Point mutations in a minibinder against a helix-turn-helix domain-containing protein

A leucine on a helix of the target, ringed by aromatic and aliphatic binder side chains, was the most distinctive residue of the site. The target was a helix-turn-helix domain-containing protein from Pseudomonadota, and the design was a 94-residue minibinder.

Target sequence: MARPPETPAPESAQLVAVYKAVLQKVLDKRPSGTRQRIAAVLGKNRSFVSQITNPAYSTPIPAAHIEPILEVCHFSPREREAFLDAYAVAHPRRQSPADRGPKLRARTLLLPDLGDLERNRRLDVLLDNVIRDLADLLEEGDDEAARK

Starting design: SPREWPPADYPFVDPGRLLSEETLERLYANIAPLFRRMGISEAVLEEFRRQVAAFQRRNGRQVSQLEFFMLYVAVILRAFGVSEEEVERFLRLN

That leucine, target Leu126, formed a hydrophobic stripe with Leu123, Leu127, Val130, Ile131 and Leu134, largely covered by the binder's first and third helices. Both ends of the binder met a neighbouring target strand, Arg105 to Pro112. All structures and effects on binding were computed, not measured.

Step 1. The Tyr10Trp variant was predicted to bind about as well as the starting design. In the binder's strand, Tyr10 had touched target Ile131 and hydrogen-bonded to the Arg132 backbone. Tryptophan kept Ile131 but exchanged Arg132 for Ala106, Arg107 and Leu109. The new packing may have offset the lost bond, and the starting sequence remained the working design.

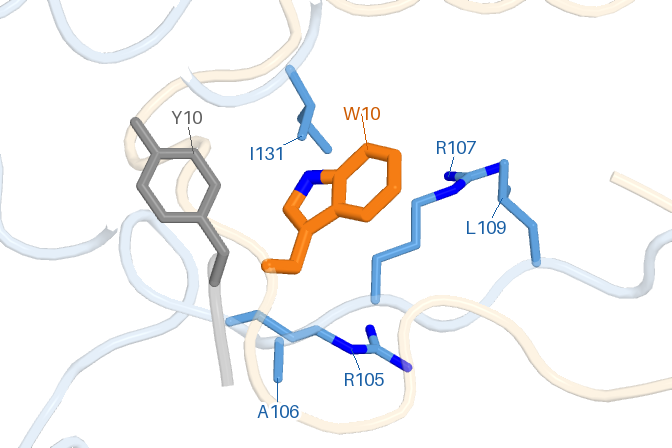
Tyr10Trp, with the old binder laid onto the new pose: old side chain gray, new one orange, and target Arg105, Ala106, Arg107, Leu109 and Ile131 blue. These views use one predicted model apiece and draw its polar contacts as dashes; a bond that most other predictions lack is treated as absent in the text.

Step 2. Between Leu77Tyr and the working design, the predicted advantage went to the working design. Leu77, in the binder's third helix, had rested against target Pro112 and Leu123. Tyrosine added Leu111, Leu114 and a hydrogen bond to the Pro112 backbone, but binder Arg3 lost its bond to target Asn120, and binder Trp5 left target Leu109. The larger ring may have disturbed its neighbours.

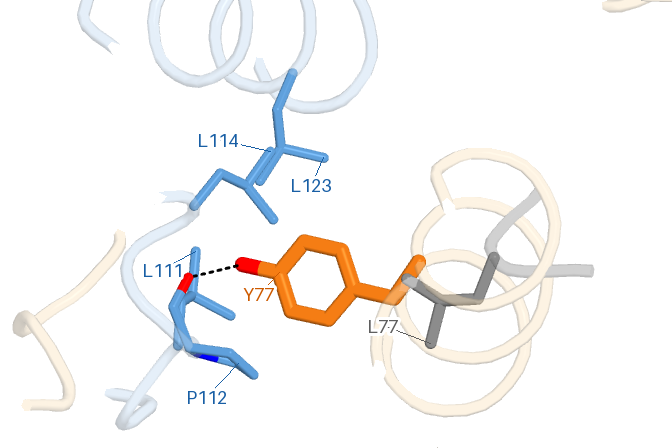
Leu77Tyr with target Leu111, Pro112, Leu114 and Leu123.

Step 3. All told, the Phe12Tyr variant was expected to bind no differently. Phe12, in the binder's strand, had lain against target Arg107 and Ile131, whereas the more polar tyrosine only grazed Leu104 and Ala135. Binder Val13 took up contact with Ile131, perhaps compensating.

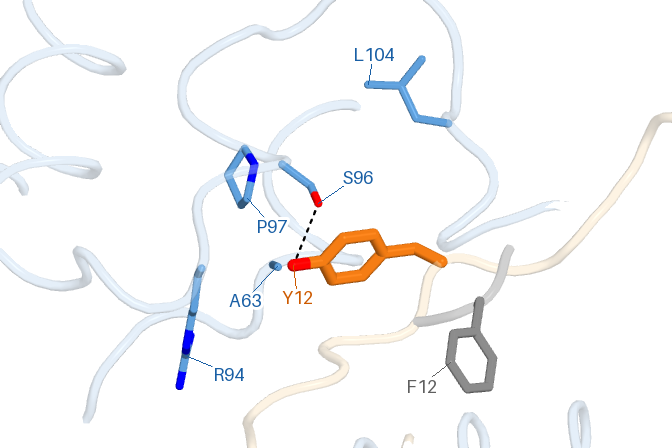
Phe12Tyr, old binder superposed on the new pose, with target Ala63, Arg94, Ser96, Pro97 and Leu104.

Step 4. The Asn94Asp variant looked, as modelled, like a worse binder than the working design. The binder's C-terminal Asn94 had touched target Leu109 and hydrogen-bonded to the Leu110 backbone. Aspartate held no stable contact, plausibly because a carboxylate cannot donate a hydrogen bond as an amide does.

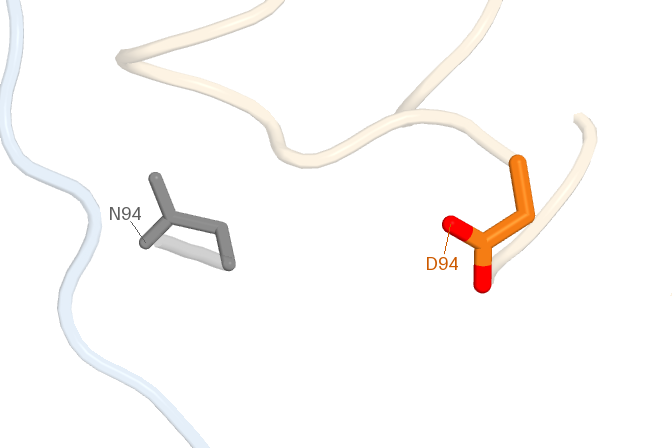
Asn94Asp, old binder superposed on the new pose, with no target residue near enough to draw.

Step 5. The Leu66Ile variant was predicted to bind about as avidly as the working design. In the binder's third helix, leucine had only brushed target Arg107, while isoleucine packed against it. Binder Trp5 and Ile76 also reached target Asp128 and Leu123, respectively, but the added contacts brought no evident benefit.

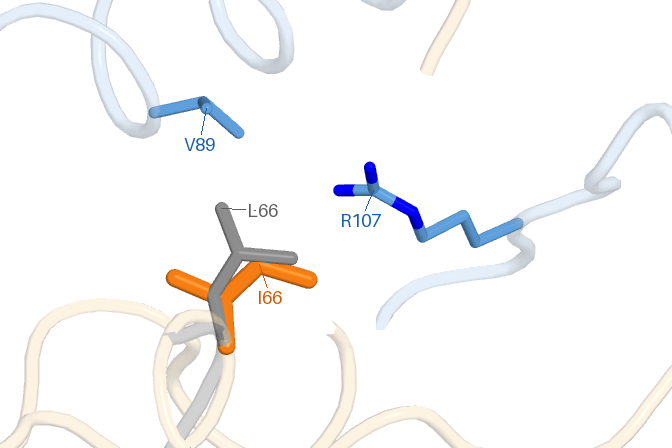
Leu66Ile, old binder overlaid on the new pose, with target Val89 and Arg107.

Step 6. Val13Pro against the working design was a computed tie. Valine in this binder loop had no persistent partner, and proline reached target Ile131. Binder Leu19 and Met70 meanwhile lost target Leu134 and Leu109, respectively, which may have cancelled the gain.

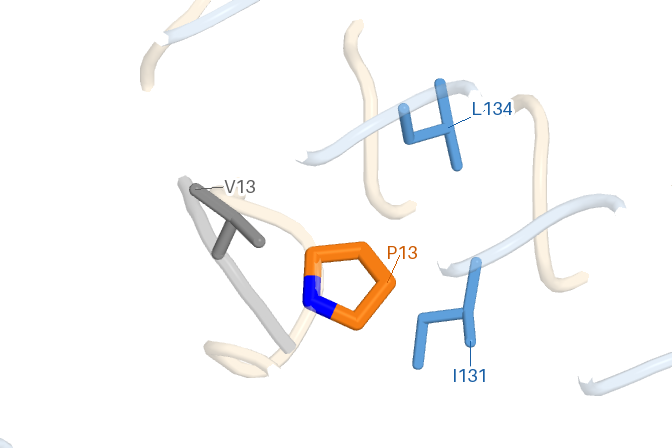
Val13Pro, old binder overlaid on the new pose, with target Ile131 and Leu134.

Step 7. Overall, Arg26Glu left predicted binding unchanged. Arg26, in the binder's first helix, had leaned on target Leu137 and formed a salt bridge with Glu140. Glutamate kept the packing and lost the bridge, suggesting that this ion pair contributed little.

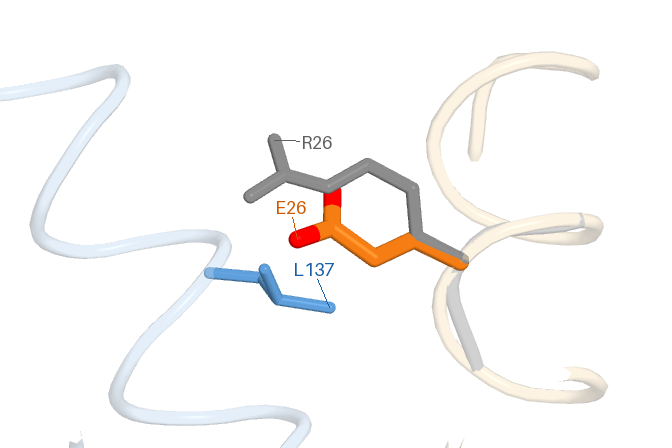
Arg26Glu, old binder overlaid on the new pose, with target Leu137.

Step 8. The Glu4Lys variant was modelled as neither a better nor a worse binder. Both side chains, in the binder's N-terminal loop, lay against target Thr108, an uncharged partner that apparently accepted either charge. No mutation had yet been carried forward.

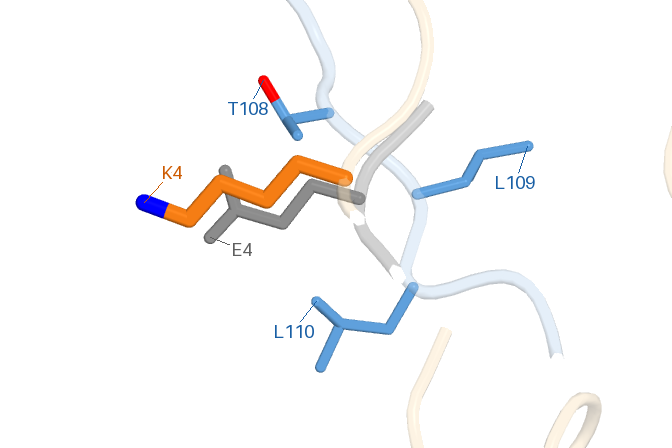
Glu4Lys with target Thr108, Leu109 and Leu110.

Step 9. The Pro11Tyr variant was predicted to bind more avidly than the working design, and replaced it. Pro11, in the binder's strand, had touched target Leu104. Tyrosine also reached Pro77 and Ala106 and hydrogen-bonded to Glu81. The pose shifted: the backbone pairing with target Leu111 passed from binder Arg3 to Pro6, and binder Trp5 gained target Leu110 and Pro112. Proline lacks an amide hydrogen and constrains the backbone, so its removal may have let the strands pair in a more favourable register.

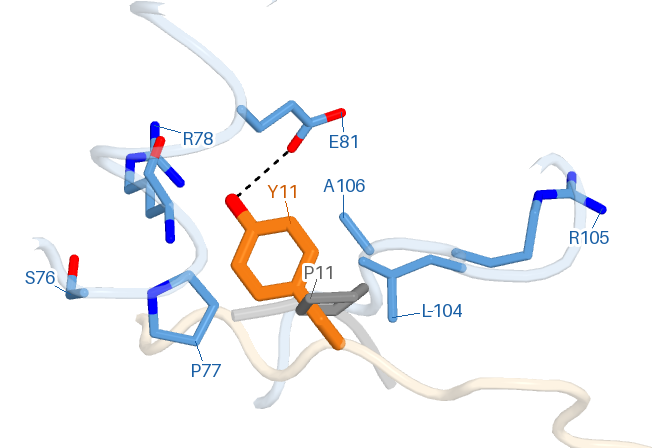
Pro11Tyr with target Pro77, Glu81, Leu104, Ala106 and their neighbours.

Step 10. Between Asn94Ile and the working design, the predicted advantage went to the working design by a wide margin. Isoleucine at the binder's C-terminus packed against target Arg107 and Leu109 but lost asparagine's hydrogen bonds to Arg107 and the Leu110 backbone. Binder Pro6 also lost its pairing with target Leu111. Like aspartate, isoleucine has no side-chain donor, which pointed to the amide as an anchor.

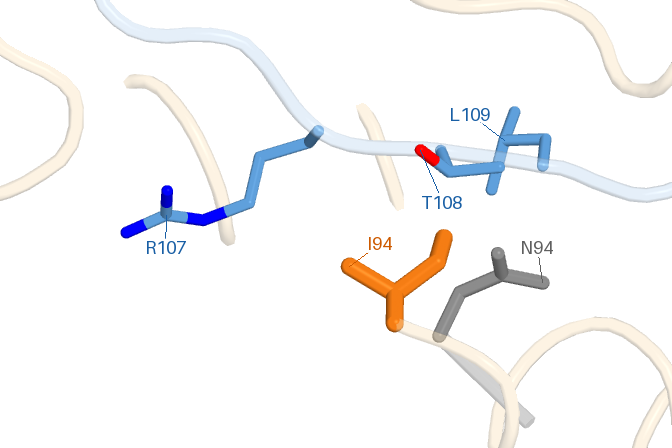
Asn94Ile, old binder superposed on the new pose, with target Arg107, Thr108 and Leu109.

Step 11. All told, the Ile76Val variant was computed to bind no differently. Both residues reached target Leu126 from the binder's third helix, so isoleucine's extra carbon appeared dispensable.

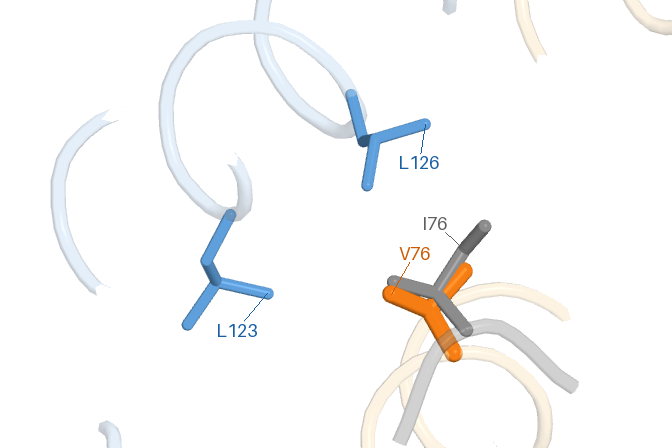
Ile76Val with target Leu123 and Leu126.

Step 12. The Pro6Arg variant looked like a better binder in the prediction and became the working design, retaining Tyr11. Pro6, in the binder's strand, had offered only a backbone hydrogen bond to target Leu111. Arginine kept it, packed against Leu111 and formed a salt bridge with target Asp124. Binder Arg3 gained target Pro112, and binder Glu4 paired with the backbone of target Asp113, despite their like charges. The benefit could have come from the salt bridge, the longer pairing or both.

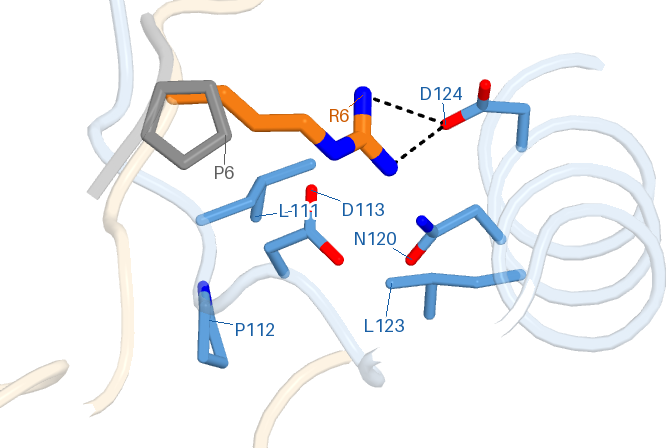
Pro6Arg with target Leu111, Pro112, Asp113, Asn120, Leu123 and Asp124.

Step 13. The Ala8Val variant was expected to bind about as well as the working design. Either residue in the binder's strand paired with the backbone of target Leu109 and touched Leu111. Valine generally suits strands, but its extra bulk found no new partner.

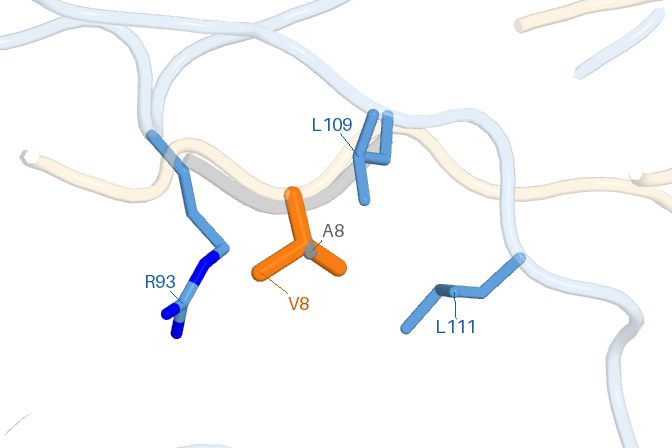
Ala8Val, old binder superposed on the new pose, with target Arg93, Leu109 and Leu111.

Step 14. Glu4Asp against the working design was a predicted tie. The shorter residue in the binder's loop preserved the backbone bond to target Asp113 without holding its charge close to that carboxylate. Any repulsion relieved was probably minor.

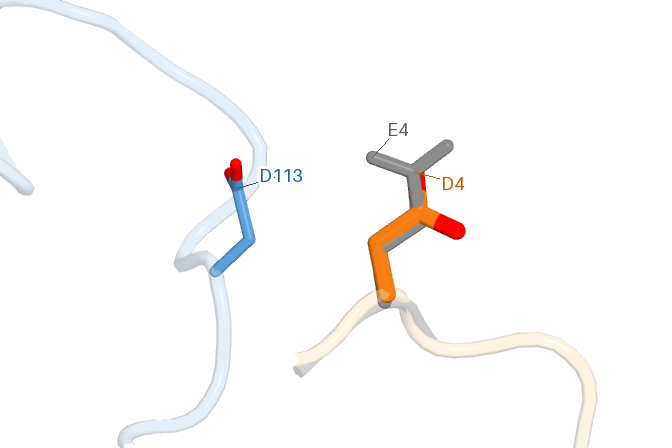
Glu4Asp with target Asp113.

Step 15. On balance, Glu4Lys, now in the shifted register, made no difference to computed binding. Lysine also kept the backbone bond and removed the like-charge contact, but formed no salt bridge with target Asp113. The main chain seemed to matter more than charge here, and binder Glu4 stayed.

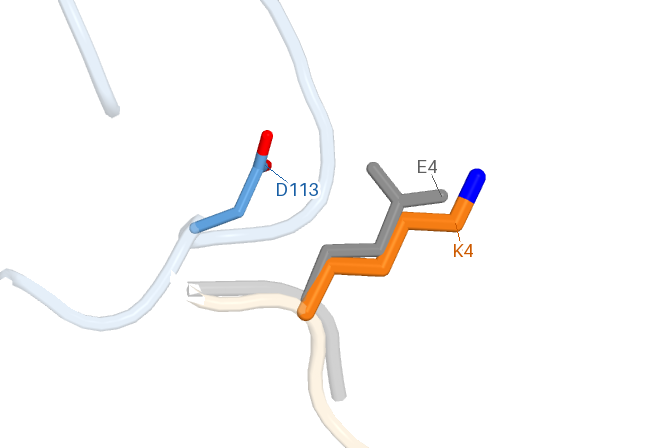
Glu4Lys, old binder overlaid on the new pose, with target Asp113.

Step 16. The Met38Phe variant looked neither better nor worse in predicted binding. Like methionine, phenylalanine in the binder's first helix covered target Arg122, Val125 and Leu126 and bonded to Arg122 through its backbone. This patch apparently accepted a flexible or an aromatic hydrophobic group.

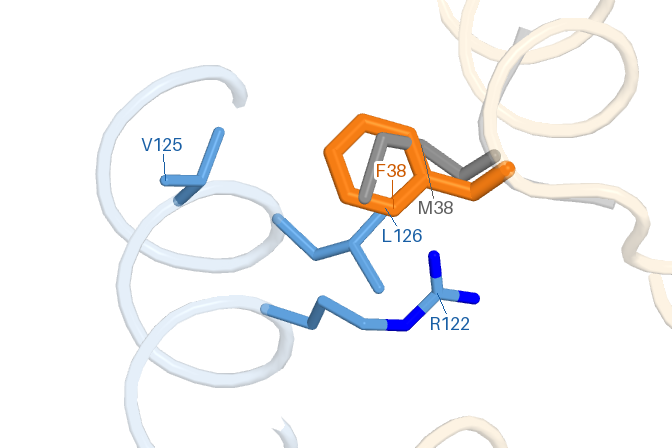
Met38Phe, old binder overlaid on the new pose, with target Arg122, Val125 and Leu126.

Step 17. The Gly16Asp variant was predicted to bind about as well as the working design. Neither residue in this binder loop made lasting contact with the target, which probably explained the indifference.

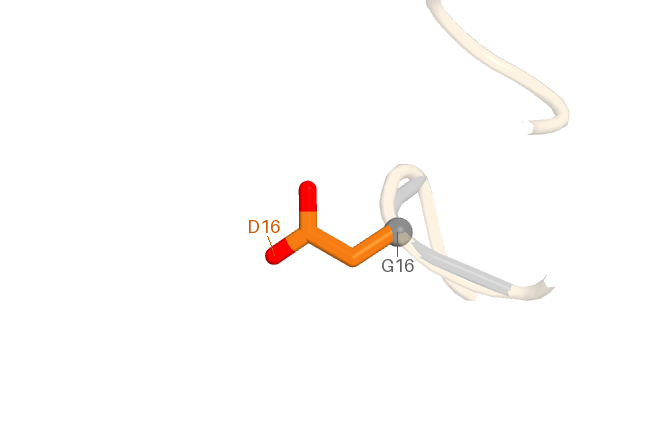
Gly16Asp, old binder superposed on the new pose, with no target residue near enough to draw.

The best design carried Pro6Arg + Pro11Tyr. It was predicted to bind far better than the starting design, with a confidently modelled interface.

Final design: SPREWRPADYYFVDPGRLLSEETLERLYANIAPLFRRMGISEAVLEEFRRQVAAFQRRNGRQVSQLEFFMLYVAVILRAFGVSEEEVERFLRLN

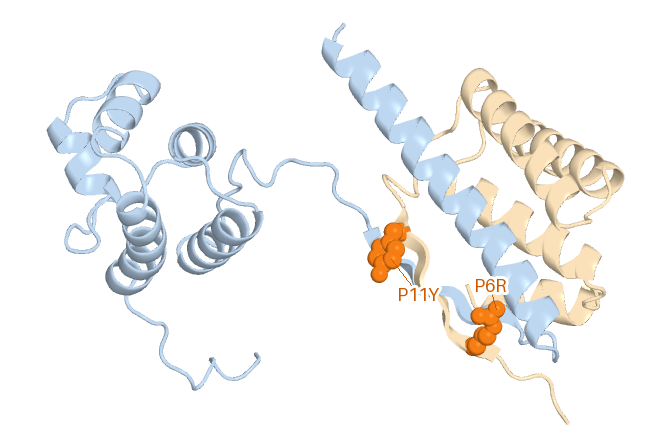
The final complex, with the target pale blue, the binder pale orange and the side chains that differ from the start as orange spheres.

The predictions favoured a binder that paired along the target's strand while covering its hydrophobic helix. The backbones of binder residues 4, 6, 8, 10 and 12 bonded to target Asp113, Leu111, Leu109, Arg107 and Arg105, respectively. Arginine at position 6, reaching target Asp124, and tyrosine at 11 were preferred to proline. Tyr11 ultimately touched only target Ala106, so removing proline may have mattered more than adding the ring. On the target's helix, nonpolar binder side chains carried most contacts: Leu34, Phe35, Met38, Tyr72 and Phe80 around Leu126, Phe69 and Val73 on Leu127, and Leu19, Leu27 and Phe68 on Leu134, although most were never varied.

The predictions also favoured keeping asparagine, with its hydrogen-bond donor, at binder position 94 and avoiding aspartate or isoleucine there, and they preferred leucine to the bulkier tyrosine at 77. Charge changes at 4, 16 and 26 and hydrophobic exchanges at 8, 38, 66 and 76 were tolerated but offered no predicted gain.